The target is a thioredoxin domain-containing protein from Paenibacillaceae.

Target sequence: MPLKEITEQELLQSLDSNQERQAVLFFTPMCGTCQVGERMLEVVEATGRSVPLYKLNINYAPKLREQWRIESVPGVAVMQGGELLHKEYAMRSVDHLFEYLREDKLYPV

Starting nanobody, numbered sequentially rather than by an antibody scheme: QVQLVESGGGLVQAGGSLRLSCAASGSPVSDLSMGWYRQAPGKQRELVAAILMSGTIVYADSVKGRFTLSRDNAKNTVYLQMNSLKPEDTAVYYCNVLDEDDYWGQGTQVTVSS

Folding the sequences together gives this model.
């Protein structure tokens, strides 16, 4: 199943009201490596053991791009509330992505 | 360099079964995260099932309980056992290494008649 696409405004509202950990794939539509990265994340999502996963077109995310210094696509940001916990630009393997995205991953508070 | 060869497609009546094979060379399948995808006419390619290097297996909701993915390390082959086939399972089925570039072969056609 494709990742759910969200807008920057939707994500910002979620960060204000939602204290659950979640992750976002930043992408652009004409990015072949982004398509490969999304395919990997769809498998991670299909495990049923990852945090909620979304995708966000970085061209329409100027605030978060600057705030989190998203410097490349594809890039995965893991966050909780308004706090960035992890940024990952290396789409090395599904298993490595799952290590950062599993719902039981411990991040320092 | 990994090479994959799909086989096992065909025409089958609804309720029937097929087994698809994905034979690998160039690397042991135990070192690969591999997936089966399908594409029906006019639709986007979708994940059907995948096996991670860890041995974890995932299925799309639409096939869960009907399809079984397995790995035979001695034959260096991944199998997709498809039972209780429905007309909506009609598609070209592709196997792929999940962590590789977006290259797709010809696949194997599965056609399920009602």
């Amino acid at each position: 199943m494709p990742l759910k696409e969200i807008t920057e405004q939707e994500l910002l509202q979620s960060l204000d009201s939602n204290q659950e950990r979640q992750a976002v794939l930043f992408f652009t539509p004409m990015c072949g490596t982004c398509q490969v990265g999304e395919r990997m994340l769809e498998v991670v999502e299909a495990t049923g053991r990852s945090v909620p996963l979304y995708k966000l077109n970085i061209n329409y995310a100027p605030k978060l791009r600057e705030q989190w210094r998203i410097e490349s696509v594809p890039g995965v940001a893991v966050m909780q509330g308004g706090e960035l916990l992890h940024k990952e630009y290396a789409m090395r393997s599904v298993d490595h992505l799952f290590e950062y995205l599993r719902e039981d991953k411990l991040y320092p508070v | 360099q990994v090479q994959l060869v799909e086989s096992g497609g065909g025409l089958v009546q609804a309720g029937g079964s097929l087994r698809l094979s994905c034979a690998a060379s160039g690397s042991p399948v135990s070192d690969l995260s591999m997936g089966w995808y399908r594409q029906a006419p006019g639709k986007q390619r979708e994940l059907v099932a995948a096996i991670l290097m860890s041995g974890t297996i995932v299925y799309a909701d639409s096939v869960k309980g009907r399809f079984t993915l397995s790995r035979d390390n001695a034959k260096n082959t991944v199998y997709l056992q498809m039972n209780s086939l429905k007309p909506e399972d009609t598609a070209v089925y592709y196997c792929n290494v999940l962590d590789e570039d977006d290259y797709w072969g010809q696949g194997t056609q599965v056609t399920v008649s009602s």

Nothing here is measured: all structures and outcomes are computed predictions.

The first mutant changes the binder's Ser54 to Pro in CDR2 and Asp99 to Glu in CDR3, and comes out behind the starting design in the prediction. Originally, the Ser54 backbone hydrogen-bonds to target Asp95, while Asp99 touches target Met40 and Ser93 and hydrogen-bonds to the target's Val94 backbone. The mutant cannot be placed reliably; either proline's constrained backbone or glutamate's extra length could be responsible.

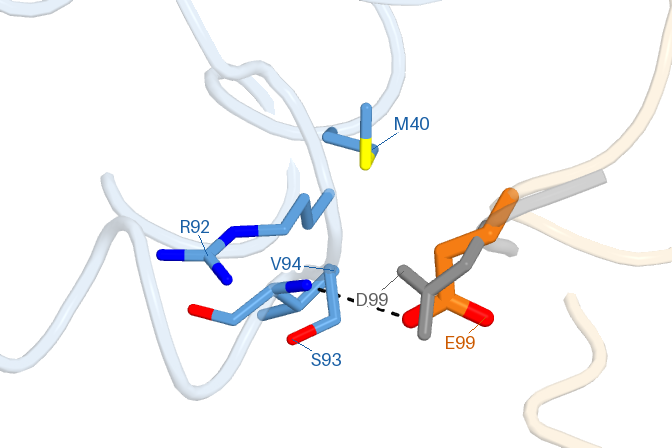
Asp99 to Glu near target Met40, Ser93 and Val94, with the old side chain gray, the new one orange and target residues blue. Each close-up shows one of several predicted models, with close polar atoms joined by dashes; some don't hold up in repeat predictions, and the text doesn't count them.

Leu52 to Phe with Thr56 to Ile, both in CDR2, improves predicted binding over the starting design. Where Leu52 rests on target Val94, the phenylalanine ring also reaches Val43, Thr47, Asp95 and Phe98. Thr56 only grazes target Arg49, whereas Ile56 lies against target Phe98. Elsewhere, Ser54 gains a hydrogen bond to target Asp95, Glu100 pairs backbones with target Arg92, and Asp102 meets target Val36, while Asp99 loses its bond to target Val94. Better coverage of a hydrophobic patch probably explains the gain, though neither substitution can be credited alone. This mutant becomes the current lead.

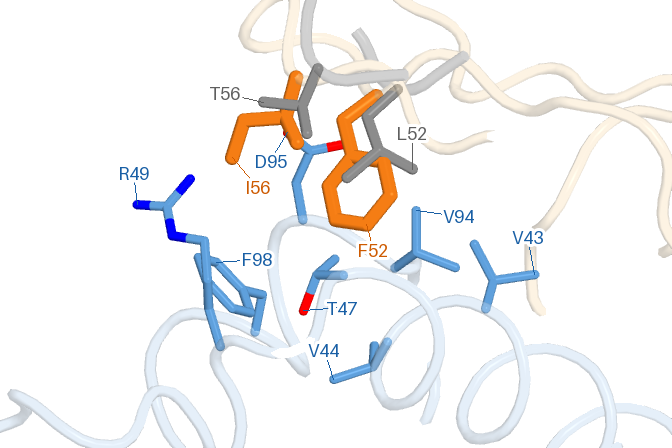
Leu52 to Phe and Thr56 to Ile, with target Val43, Thr47, Val94 and Phe98.

Asp99 to Trp is predicted to be severely damaging. In the current lead, the aspartate sits against Ser93 in a target loop. The mutant has no dependable binding position, perhaps because the bulky indole does not fit there.

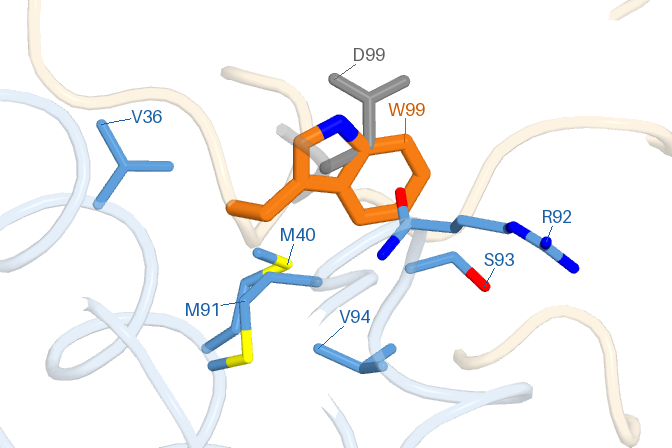
Asp99 to Trp, overlaid on the lead's pose near target Met40, Arg92 and Ser93.

With Ser33 to His in CDR1, predicted binding is sharply reduced. Serine hydrogen-bonds to Asp95 on a target helix, while the histidine mutant's interface is uncertain. A ring may be unable to reproduce the geometry of that small hydroxyl.

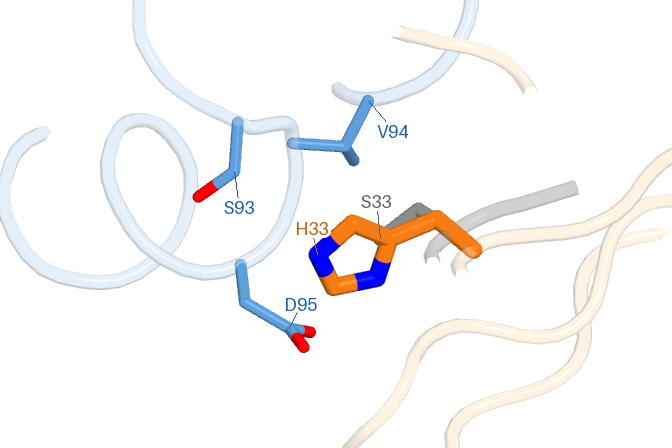
Ser33 to His beside target Ser93, Val94 and Asp95.

Val58 to Ser in CDR2, combined with Asp99 to Tyr, comes out far behind the current lead in the prediction. No convincing complex emerges. Serine offers less nonpolar surface where valine meets target Ala46 and Thr47, and tyrosine adds bulk near target Ser93, so either could be costly.

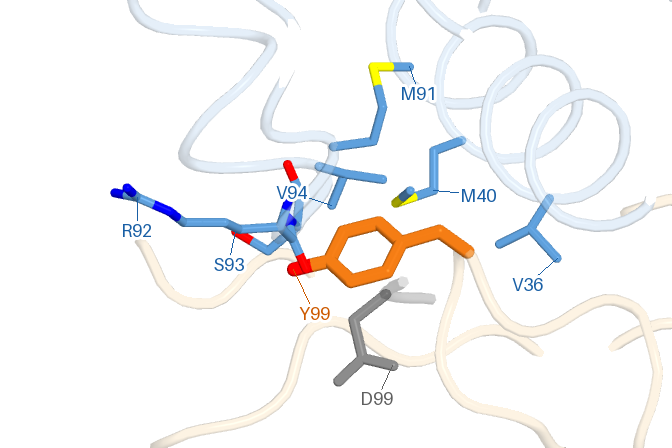
Asp99 to Tyr, superimposed on the lead's pose near target Met40, Arg92 and Ser93.

Glu100 to Gln in CDR3 gives a mutant predicted to bind much more weakly. Glutamate lies against target Arg92 and shares a backbone hydrogen bond with it; the glutamine backbone bonds to target Arg39 instead. Binder Ala50 and Asp99 gain contact with target Val43 and Met40, respectively, while Asp102 leaves target Val36. The negative charge may help hold CDR3 beside the target's Arg92, although no salt bridge is modelled there.

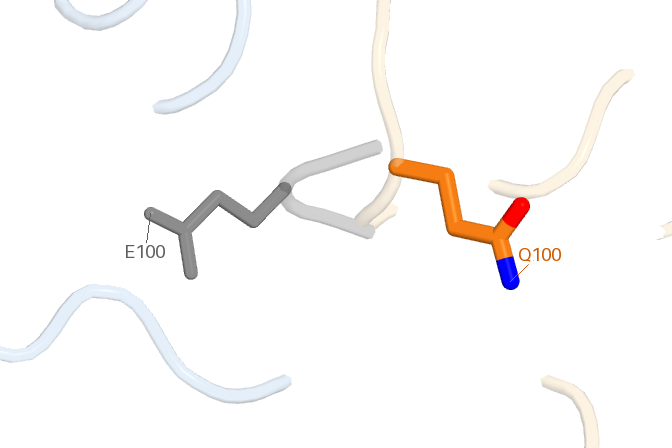
Glu100 to Gln, with the earlier binder laid onto the new pose and no target residue near enough to draw.

Pairing Ser33 to Gln with Val58 to Tyr is predicted to be highly damaging. Both enlarge side chains that already reach the target, at Asp95 and at Ala46 and Thr47, respectively. Crowding is plausible, but the mutant's placement is too uncertain to show where.

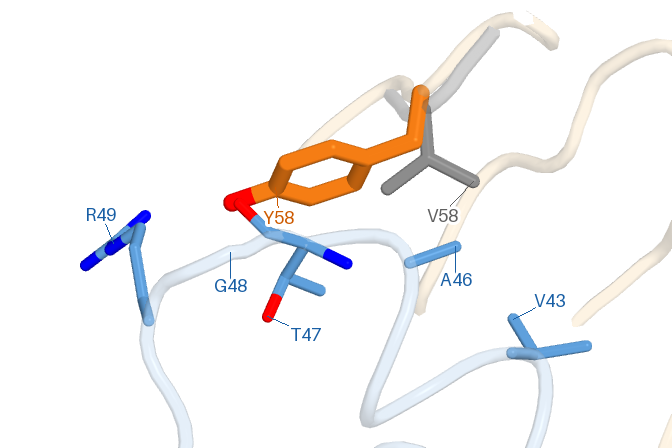
Val58 to Tyr, overlaid on the lead's pose near target Ala46, Thr47 and Arg49.

Asp102 to Thr in CDR3 greatly reduces predicted binding. Aspartate touches target Val36 and forms a salt bridge with target Arg39; with threonine, no trustworthy interface appears. The substitution removes a charge and adds a branch next to the backbone, and this mutant alone cannot separate those effects.

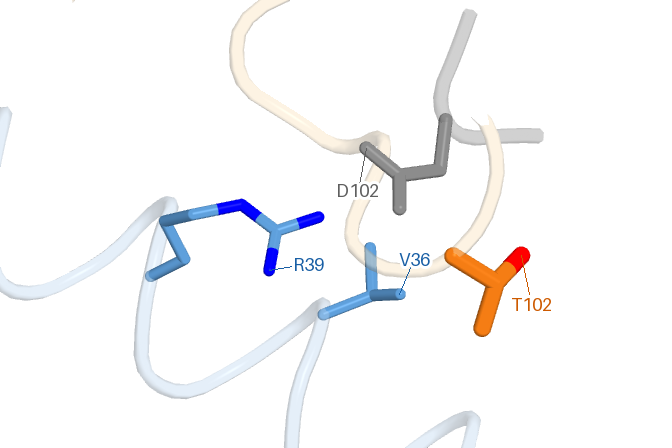
Asp102 to Thr, laid onto the lead's pose beside target Val36 and Arg39.

The CDR3 pair Leu98 to Lys and Glu100 to Leu falls far behind in the prediction. The complex is poorly defined. Lysine would put a charge where Leu98 nestles against target Val43 and Val94, and Leu100 would remove the acid beside target Arg92, both plausible mismatches.

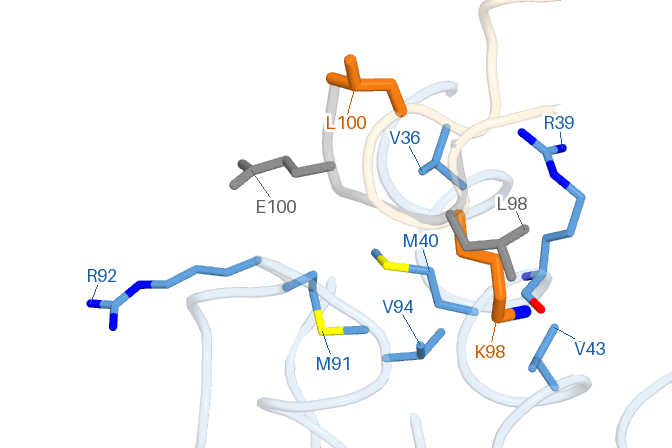
Leu98 to Lys and Glu100 to Leu, overlaid on the lead's pose with target Val43, Arg92 and Val94.

Glu100 to Asp is predicted to be very damaging. The charge is retained, yet the lead's contact with target Arg92 gives way to an uncertain arrangement. Taken with the glutamine mutant, this suggests that both length and charge matter here.

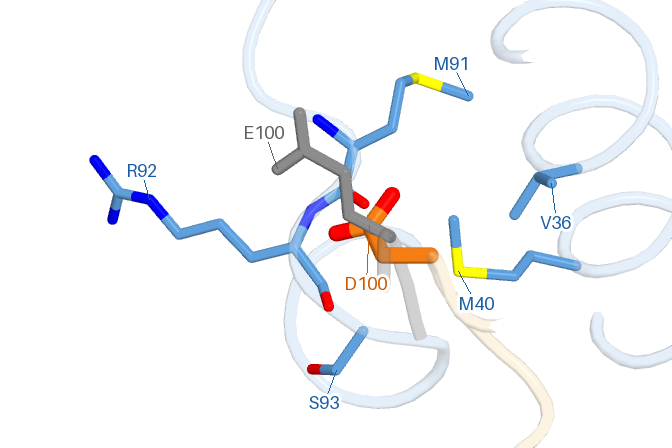
Glu100 to Asp, superimposed on the lead's pose near target Met91, Arg92 and Ser93.

Changing Asp99 to His leaves predicted binding much reduced. The model no longer settles on an interface, again suggesting that a ring is a poor replacement for the short acid beside target Ser93.

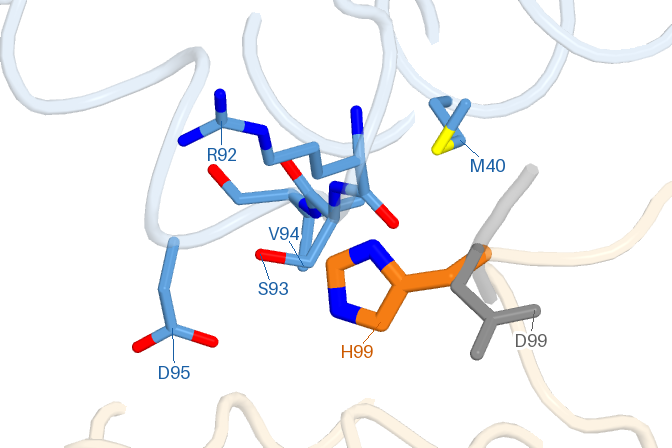
Asp99 to His, laid onto the lead's pose near target Met40, Ser93 and Val94.

Phe52 to Glu comes out far behind the current lead in the prediction. The phenyl ring covers target Val43, Val94 and Phe98, whereas the mutant docks unreliably. A carboxylate would probably be costly to bury there and could repel target Asp95.

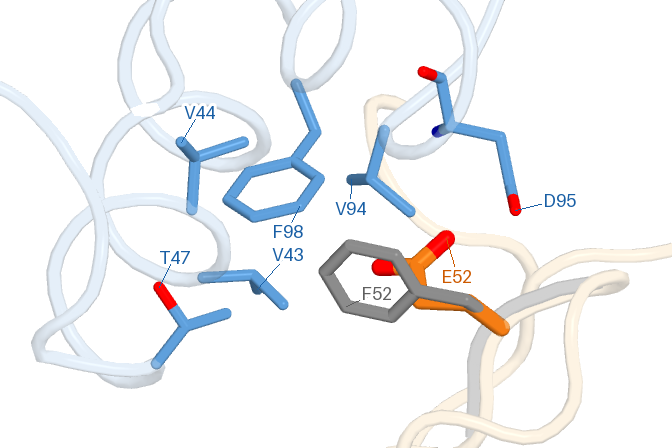
Phe52 to Glu, overlaid on the lead's pose with target Val43, Val94, Asp95 and Phe98.

A mutant carrying Phe52 to His and Glu100 to Leu is predicted to bind far more weakly. Its contacts cannot be assigned with confidence. A smaller, more polar ring may suit the target's hydrophobic patch poorly, but losing glutamate beside target Arg92 could equally account for the result.

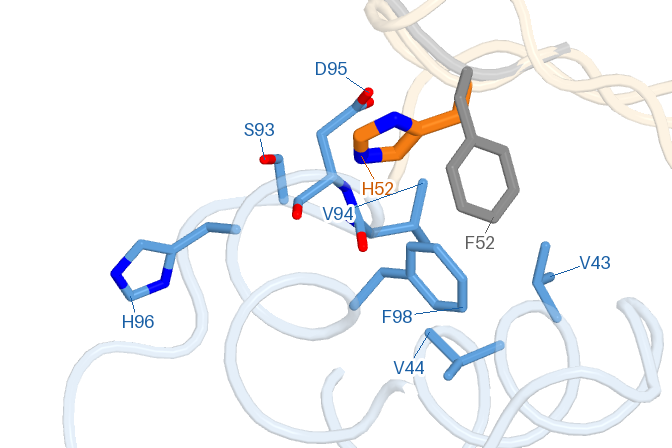
Phe52 to His, superimposed on the lead's pose near target Val43, Val94 and Phe98.

Asp102 to Gly is predicted to be advantageous. Glycine gives up both the contact with target Val36 and the salt bridge to target Arg39, and makes no lasting contact itself. Meanwhile, binder Leu98 gains a backbone-to-backbone hydrogen bond with target Val94, perhaps because glycine's flexibility lets CDR3 settle differently. The salt bridge thus appears dispensable, and threonine's branched shape is the likelier reason for its earlier loss. Gly102 joins Phe52 and Ile56 in the current lead.

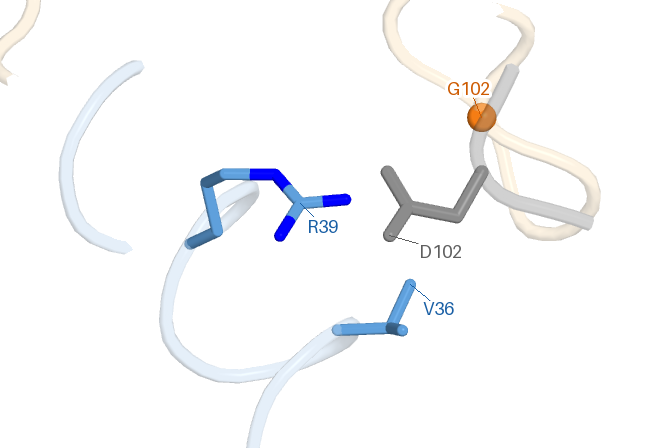
Asp102 to Gly beside target Val36 and Arg39.

On this new lead, Asp99 to Gln strongly reduces predicted binding. Aspartate still rests against target Ser93 in the lead, but the longer, neutral amide yields no credible complex. Added length, lost charge or both may be at fault.

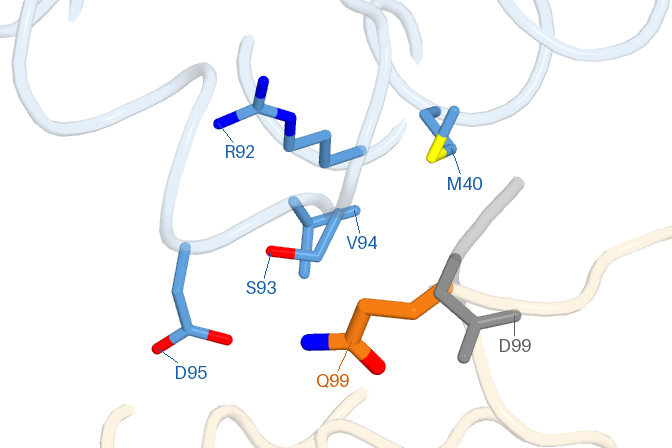
Asp99 to Gln, overlaid on the lead's pose near target Arg92, Ser93 and Val94.

Asp99 to Met trails the current lead by a wide margin in the prediction. A flexible, nonpolar chain also leaves the binder's position in doubt. Aspartate's modest contact with target Ser93 does not explain such sensitivity, though every replacement tried is larger, so space or loop shape may be limiting.

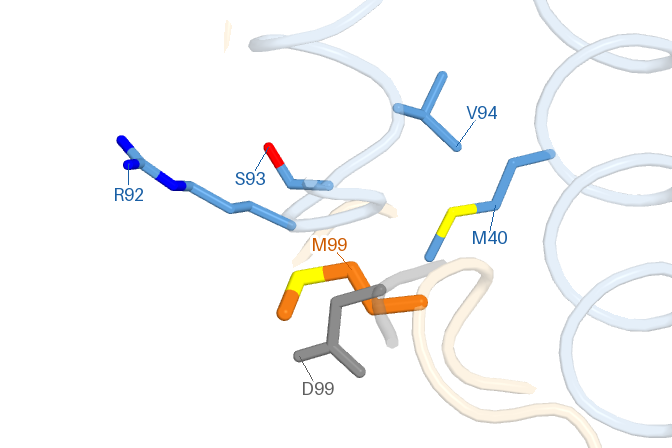
Asp99 to Met with target Met40, Arg92, Ser93 and Val94.

Ala50 to Ile in CDR2 is predicted to be severely damaging. Alanine just brushes target Val43, and enlarging it produces no reliable interface. There may be too little room for a branched side chain.

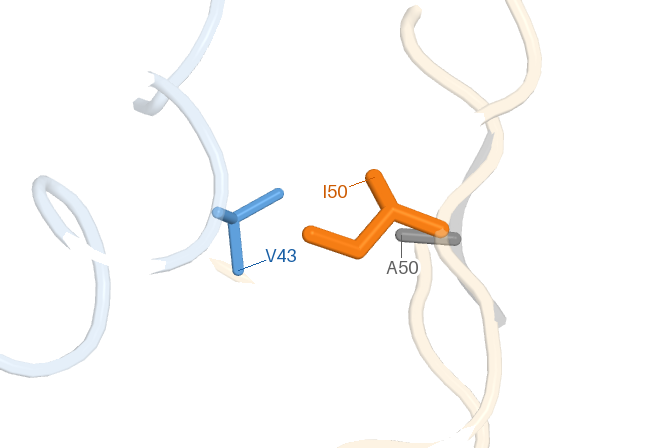
Ala50 to Ile, laid onto the lead's pose beside target Val43.

The best design overall carries Leu52 to Phe, Thr56 to Ile and Asp102 to Gly. It comes out far ahead of the starting nanobody in the prediction, with a confidently modelled interface.

Final sequence: QVQLVESGGGLVQAGGSLRLSCAASGSPVSDLSMGWYRQAPGKQRELVAAIFMSGIIVYADSVKGRFTLSRDNAKNTVYLQMNSLKPEDTAVYYCNVLDEDGYWGQGTQVTVSS

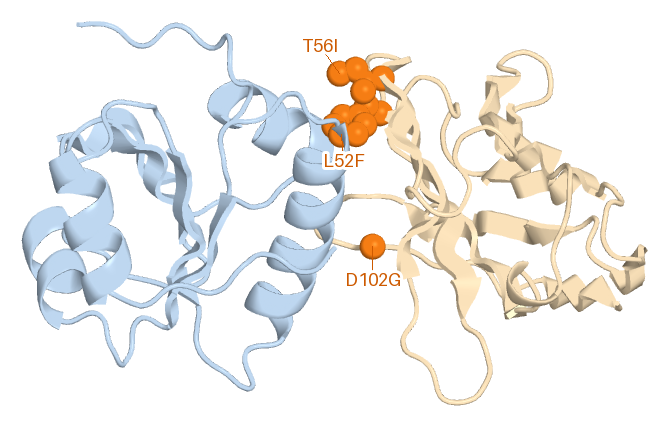
The whole final complex, with the target pale blue, the binder pale orange and side chains that differ from the start as orange spheres.

Against this target, the predictions favor nonpolar coverage of the helical surface around its Val43, Thr47, Val94 and Phe98. The binder supplies an aromatic Phe52, supported by aliphatic Ile56, Val58, Leu98 and framework Leu47. Target Asp95 takes hydrogen bonds from the binder's small Ser33 and the backbones of Met53 and Ser54, while framework Tyr37 and Trp104 lie against target Arg39. In CDR3, the preference is for a short Asp99 beside target Ser93, a longer acidic Glu100 beside target Arg92 and a flexible Gly102, with backbone hydrogen bonds to target Arg92 and Val94. The predictions argue against larger side chains at binder positions 33, 50 and 99, an acid at 52, shortening or neutralizing Glu100, and threonine at 102.